A nanobody against a GIY-YIG domain-containing protein

The starting design was a 121-residue nanobody that lay against its target, a GIY-YIG domain-containing protein, using all three complementarity-determining regions (CDRs) and one face of its framework. Binding was never measured; every structure and effect described here was predicted by computation.

Target sequence: MRKSDLSMAKYYIYVIELDPIVADHQKFRQKNPRYIKGNGCVYVGQSSRKPELRFEQHKEGYKSNKYAKVYGIRLRPDLYEKYNPIPSRKDAEEIEAMVGKELRKKGVGVWYN

Starting design: QVQLVETGGGLVQPGGSLRLSCTASGFTFSSYSMHWVRQAPGKGLEWLSGIYPPNDLTFYADSVKGRFTISRDNAKNTLYLQMNSLQPDDTAVYFCAKFEYYYGQEPTEYWGQGTQVTVSS

Residues are numbered sequentially along each chain, without an antibody numbering scheme. At the centre of the interface, binder His35, Trp47 and Phe99 gathered around target Pro87. On one side, CDR2 met the target helix bearing Asp91, Glu94 and Ile95. On the other, CDR3 spread from target Lys10 and Lys50 across to Glu52 and Glu81, while framework residues Leu45 and Trp111 covered target Leu6 and Met8. Each mutant below was compared with the parent sequence, meaning the best design at that point.

Mutant 1. Phe99→Val and Glu109→Lys, both in CDR3, were predicted to diminish binding sharply. Phe99 had rested on target Pro85 and Pro87, and Glu109 had formed a salt bridge with target Lys10. The mutant could not be placed reliably. Reduced cover for the prolines and repulsion from Lys10 were both plausible causes, and the edits were discarded.

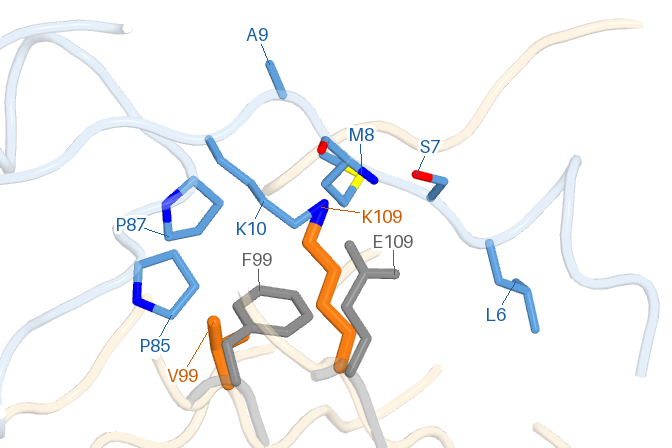
Phe99→Val and Glu109→Lys overlaid on the parent's pose near target Lys10, Pro85 and Pro87, with old side chains gray, new ones orange and target residues blue. Throughout, dashed lines are the polar contacts of just the one model drawn; the discussion ignores those that don't recur across predictions.

Mutant 2. With Phe59→Arg in CDR2, predicted affinity decreased. The phenyl ring had lain across target Asp91, Glu94 and Ile95. Arginine formed salt bridges with both acids, but left Ile95 and came close to target Lys90. Lost nonpolar contact and charge repulsion may have outweighed the new ion pairs, and the parent sequence stood.

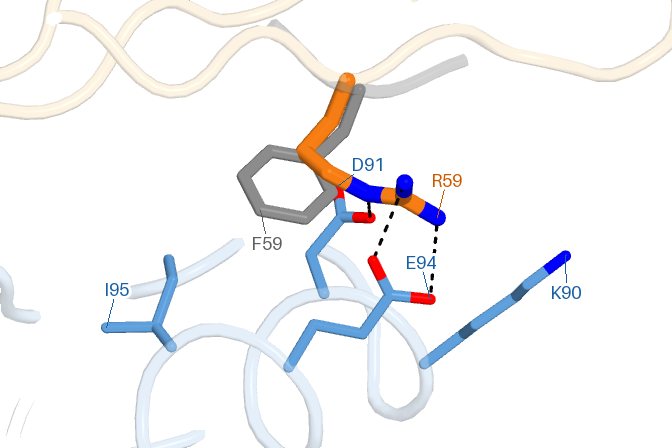
Phe59→Arg beside target Lys90, Asp91, Glu94 and Ile95.

Mutant 3. Pro107→Asp in CDR3 was expected to enhance affinity. Proline had merely leaned on target Lys10 and Lys50, whereas aspartate formed salt bridges with both and a hydrogen bond with target Tyr12. A carboxylate between two positive charges probably explained the gain, although contacts also shifted around binder Tyr52, Tyr101 and Tyr102. The edit was carried forward.

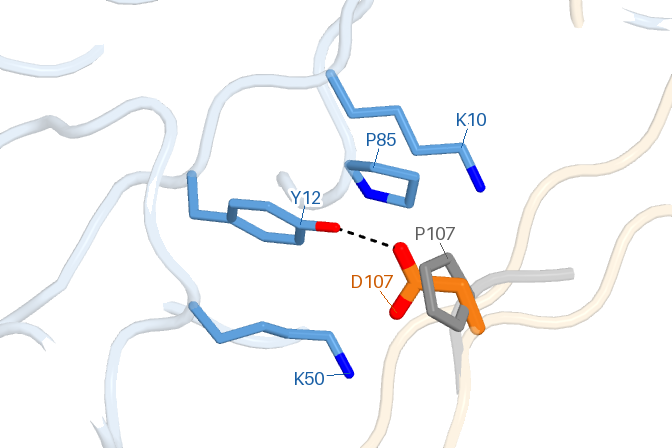
Pro107→Asp among target Lys10, Tyr12 and Lys50.

Mutant 4. Ser33→Lys in CDR1 and Glu109→Asp in CDR3 together outperformed the parent sequence in silico. Serine had made no lasting contact, but lysine reached along target Tyr83, Asn84 and Pro85 and hydrogen-bonded to the Pro85 backbone. Asp109 preserved the salt bridge to target Lys10. The added reach at position 33 offered one explanation, though the edits were not tested separately. Both were retained.

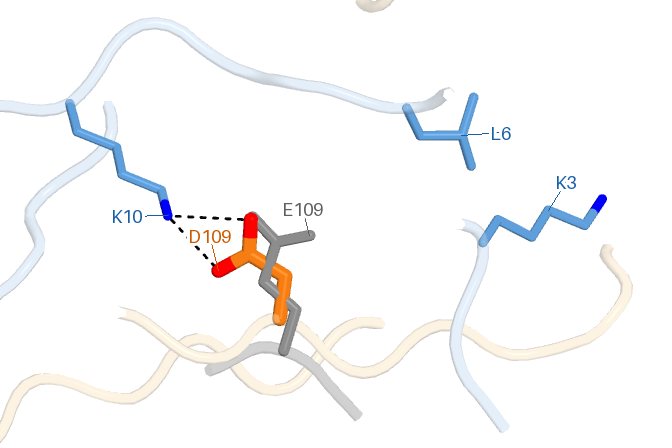
Glu109→Asp with target Lys3, Leu6 and Lys10.

Mutant 5. Tyr52→Trp in CDR2 and Tyr102→Trp in CDR3 were predicted to be strongly deleterious. Tyr52 had contacted target Tyr83 and Ile95, and Tyr102 had touched target Glu81. No dependable arrangement emerged for the mutant, so a poor fit of either bulky indole remained conjecture. Neither edit was kept.

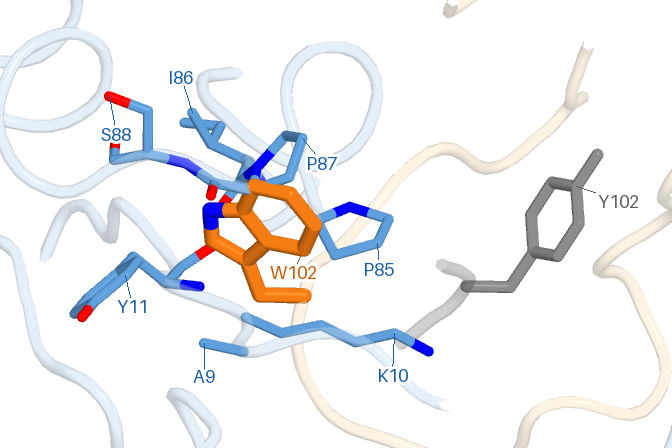
Tyr102→Trp overlaid on the parent's pose, with target Lys10, Tyr11, Pro85 and Pro87.

Mutant 6. The CDR3 pair Phe99→Tyr and Gly104→Asn was expected to reduce affinity. Tyr99 still covered target Pro85 and Pro87 and added Met8, while Asn104 kept the backbone hydrogen bond to target Glu52. Elsewhere, binder Lys33 lost target Pro85, and binder Phe59 lost target Glu94. The edited sites themselves showed no obvious cause, and the pair was dropped.

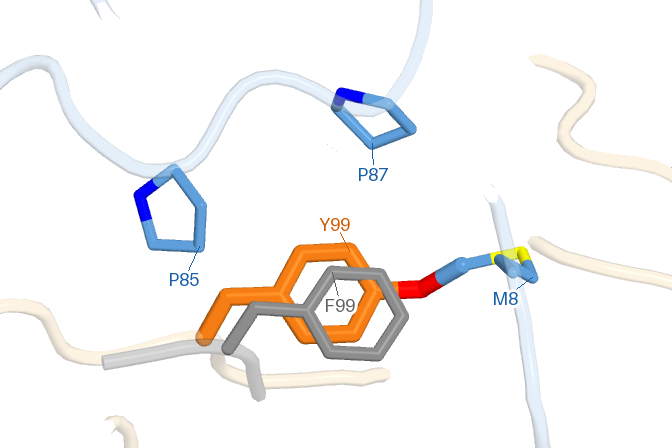
Phe99→Tyr against target Met8, Pro85 and Pro87.

Mutant 7. His35→Leu in CDR1 with Gly104→Tyr in CDR3 underperformed in silico. Leu35 still met target Pro87, and Tyr104 added packing on target Glu52 to the existing backbone hydrogen bond. However, binder Phe99 slipped off Pro87, and binder Lys33 lost its packing on target Asn84 and Pro85. A looser centre may have been responsible. The parent sequence was unchanged.

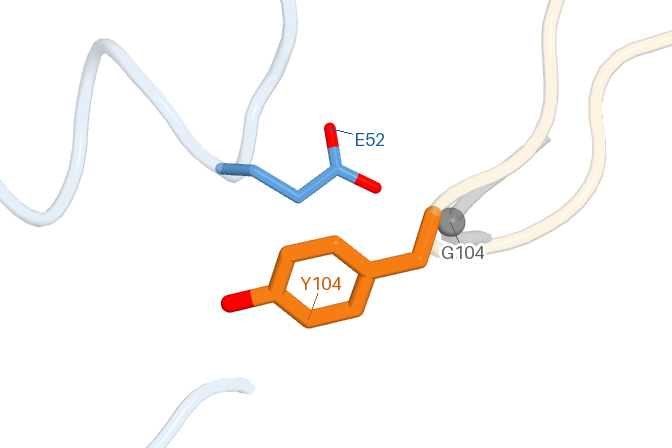
Gly104→Tyr next to target Glu52.

Mutant 8. After Glu100→Asp and Asp107→Gly in CDR3, predicted affinity decreased steeply. Position 100 only grazed the target with either acid. Glycine at 107, however, gave up the salt bridges to target Lys10 and Lys50 and the hydrogen bond to Tyr12. Given mutant 3, this loss was the likelier cause. Both edits were rejected.

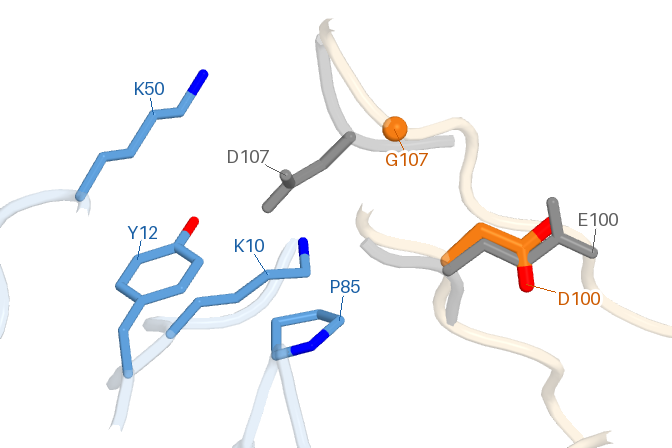
Asp107→Gly and Glu100→Asp near target Lys10, Tyr12, Lys50 and Pro85.

Mutant 9. Lys33→Ser in CDR1 and Phe99→Trp in CDR3 were predicted to diminish binding. Serine surrendered the lysine's hold on target Tyr83, Asn84 and Pro85 and only brushed Lys82. Trp99 kept both target prolines and added Met8. The result was consistent with a useful role for Lys33, although tryptophan may have carried its own cost. The mutant was set aside.

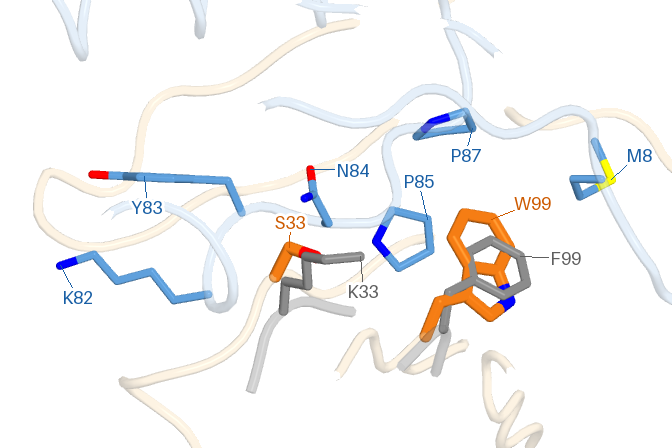
Phe99→Trp and Lys33→Ser with target Met8, Lys82 to Pro85, and Pro87.

Mutant 10. Tyr102→Ser in CDR3 was predicted to be neutral. The ring had rested against target Glu81, which serine scarcely reached, suggesting that this contact contributed little. The parent sequence kept its tyrosine.

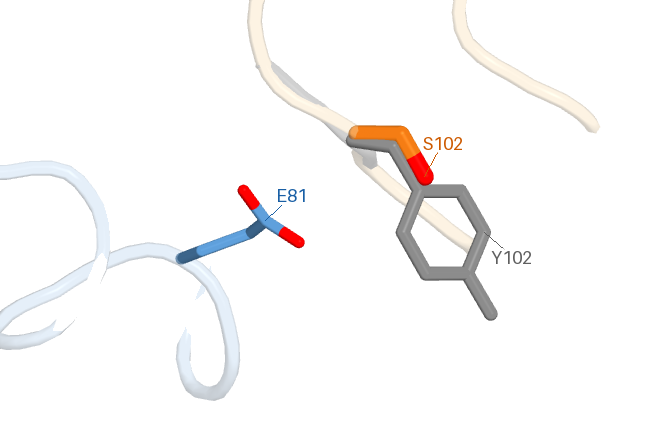
Tyr102→Ser beside target Glu81.

Mutant 11. Asn55→Val in CDR2 and Phe99→Met in CDR3 left predicted affinity about the same. Neither residue at 55 engaged the target steadily. Methionine maintained the contacts with target Pro85 and Pro87 and added Met8, so a flexible nonpolar chain apparently could stand in for the ring. The edits were not adopted.

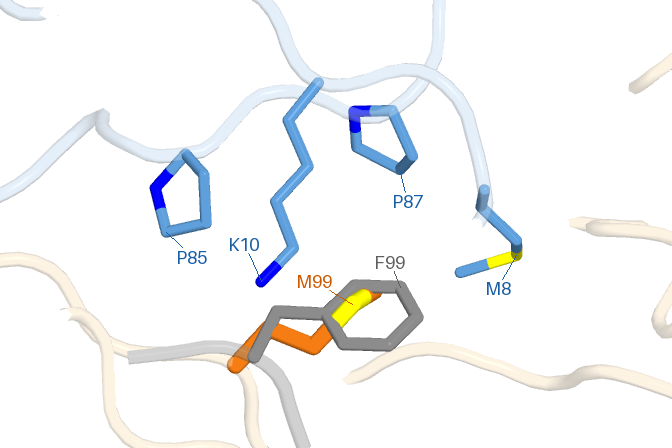
Phe99→Met near target Met8, Pro85 and Pro87.

Mutant 12. Phe59→Tyr in CDR2 and Asp107→Phe in CDR3 were expected to reduce affinity greatly. The complex could not be modelled with confidence. Phenylalanine at 107 removed the charge that had paired with target Lys10 and Lys50, a likely penalty, but the added hydroxyl at 59 might also have disturbed the fit on target Asp91, Glu94 and Ile95. Neither edit went forward.

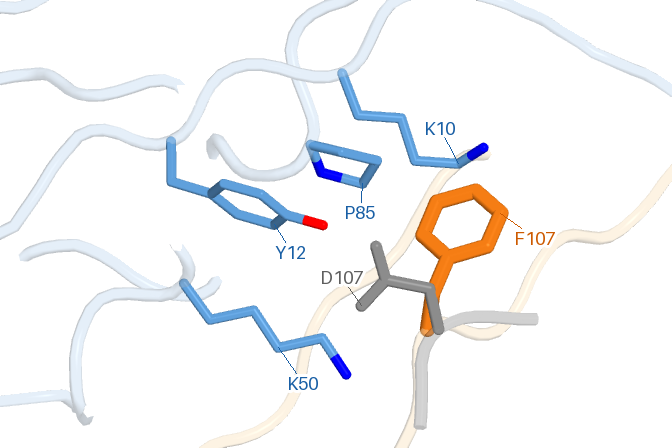
Asp107→Phe with target Lys10, Tyr12 and Lys50.

Mutant 13. His35→Trp in CDR1 was predicted to be highly deleterious. Histidine had touched target Pro87, and tryptophan reached Pro85 as well. Meanwhile, binder Phe99, Trp47 and Phe59 lost target Pro87, Ser88 and Glu94, respectively. The larger ring probably crowded the centre, gaining contact at the expense of other residues. Histidine was retained.

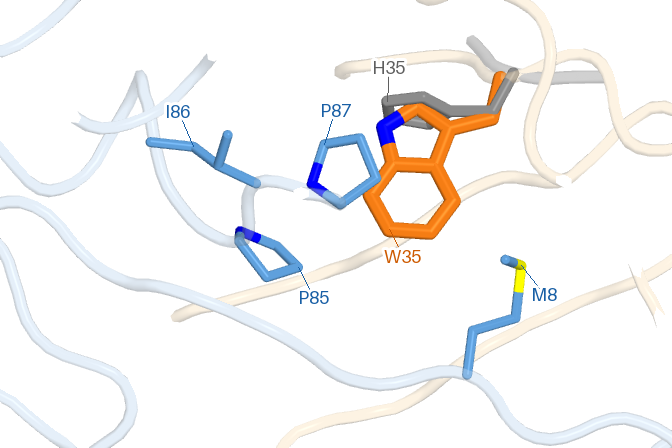
His35→Trp facing target Pro85, Ile86 and Pro87.

Mutant 14. Phe59→Tyr in CDR2 with Tyr101→Leu in CDR3 underperformed the parent sequence in silico. Tyr101 had nestled among target Tyr12, Lys50, Pro51, Tyr80, Glu81 and Asn84 and hydrogen-bonded to Glu52. The mutant sat differently, with Leu101 on target Met8, Lys10 and Pro85, and Tyr59 on target Ile86, Pro87 and Ile95. Loss of an aromatic anchor at 101 may have allowed the shift. The pair was discarded.

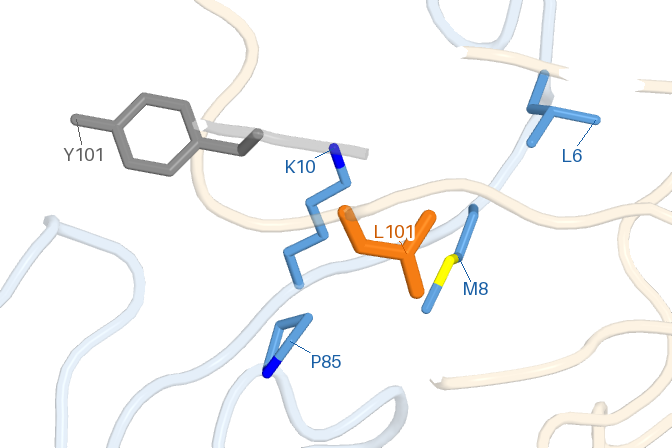
Tyr101→Leu near target Met8, Lys10 and Pro85, with the parent overlaid on the mutant's pose.

Mutant 15. Phe59→Lys in CDR2 and Tyr102→Arg in CDR3 were predicted to boost binding. Lys59 left target Ile95 but stayed against Asp91 and formed a salt bridge with Glu94, without the close approach to target Lys90 seen for arginine in mutant 2. Arg102 only skimmed target Glu52 and Glu81, while binder Val37 and Phe99 gained target Met8. Positive charge near two acidic patches may have helped, but neither edit could be credited alone. Both entered the parent sequence.

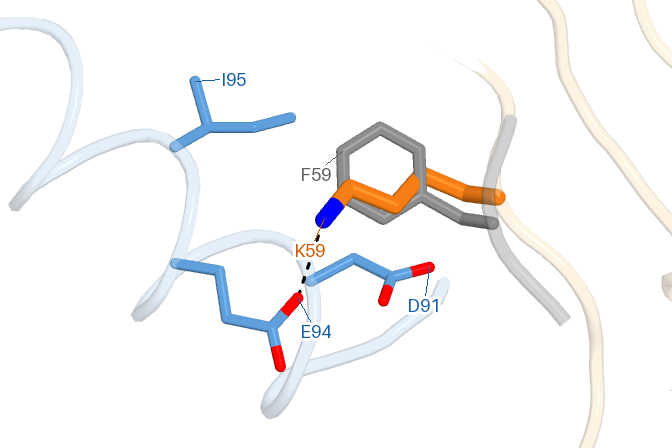
Phe59→Lys beside target Asp91, Glu94 and Ile95.

Mutant 16. With Phe99→Met and Tyr103→Lys in CDR3, predicted affinity decreased markedly. Met99 kept the ring's partners. Tyr103 had lain on target Glu52, Leu75 and Pro77, with a backbone hydrogen bond to Glu81, but lysine retained only Glu52, and binder Tyr101 also lost packing. Since methionine had been tolerated in mutant 11, the loss of Tyr103 was the more probable cause. The edits were dropped.

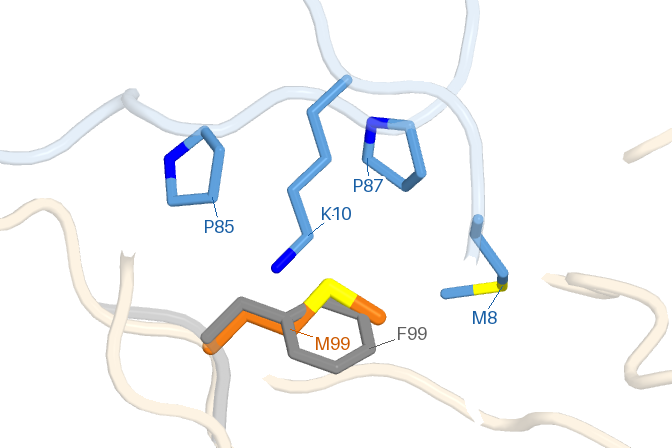
Phe99→Met with target Met8, Lys10, Pro85 and Pro87.

Mutant 17. Lys59→Phe in CDR2 and Arg102→Val in CDR3 were predicted to be neutral together. Phenylalanine exchanged the salt bridge to target Glu94 for packing on Glu94 and Ile95, and valine hardly touched target Glu81. Nonpolar contact and ion pairing thus seemed comparable ways to meet this helix, which cautioned against crediting the earlier gain to Lys59 alone. The parent sequence was kept.

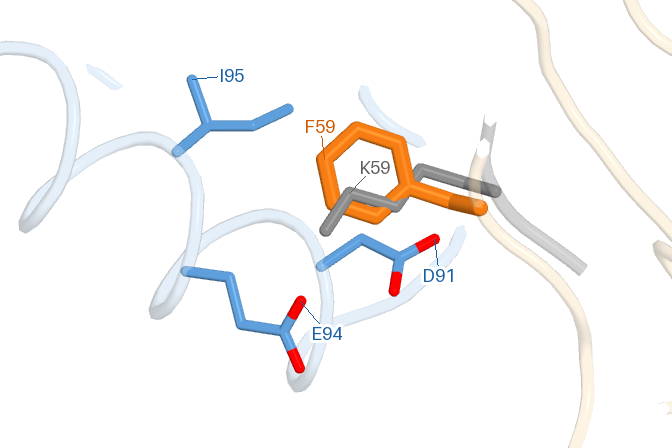
Lys59→Phe against target Asp91, Glu94 and Ile95.

The best design overall was mutant 15, which carried Ser33→Lys, Phe59→Lys, Tyr102→Arg, Pro107→Asp and Glu109→Asp. It far outperformed the starting design in silico, and its interface was predicted with moderate confidence.

Final design: QVQLVETGGGLVQPGGSLRLSCTASGFTFSSYKMHWVRQAPGKGLEWLSGIYPPNDLTKYADSVKGRFTISRDNAKNTLYLQMNSLQPDDTAVYFCAKFEYRYGQEDTDYWGQGTQVTVSS

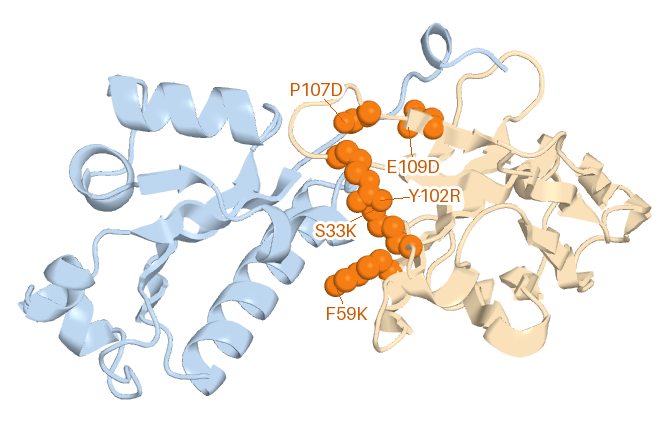
The final complex, with the target pale blue, the binder pale orange and side chains that differ from the start as orange spheres.

Against this target, the predictions favored acidic binder residues facing target Lys10 and Lys50. The clearest case was Asp107, the only edit predicted to help when tested alone, accompanied by an acid at 109. The favored designs also had Lys33 reaching the target backbone at Pro85, and kept Tyr101 and Tyr103 as broad aromatic contacts around target Glu52 and Glu81, although that evidence came from paired edits. Over the target prolines, they paired a modestly sized His35 with a nonpolar Phe99, for which methionine appeared an acceptable substitute. Binder position 59 accepted lysine or phenylalanine, and 102 tolerated varied side chains. The predictions argued against tryptophan at 35 and arginine at 59 and, less directly, against removing the acids at 107 and 109 or the rings at 101 and 103.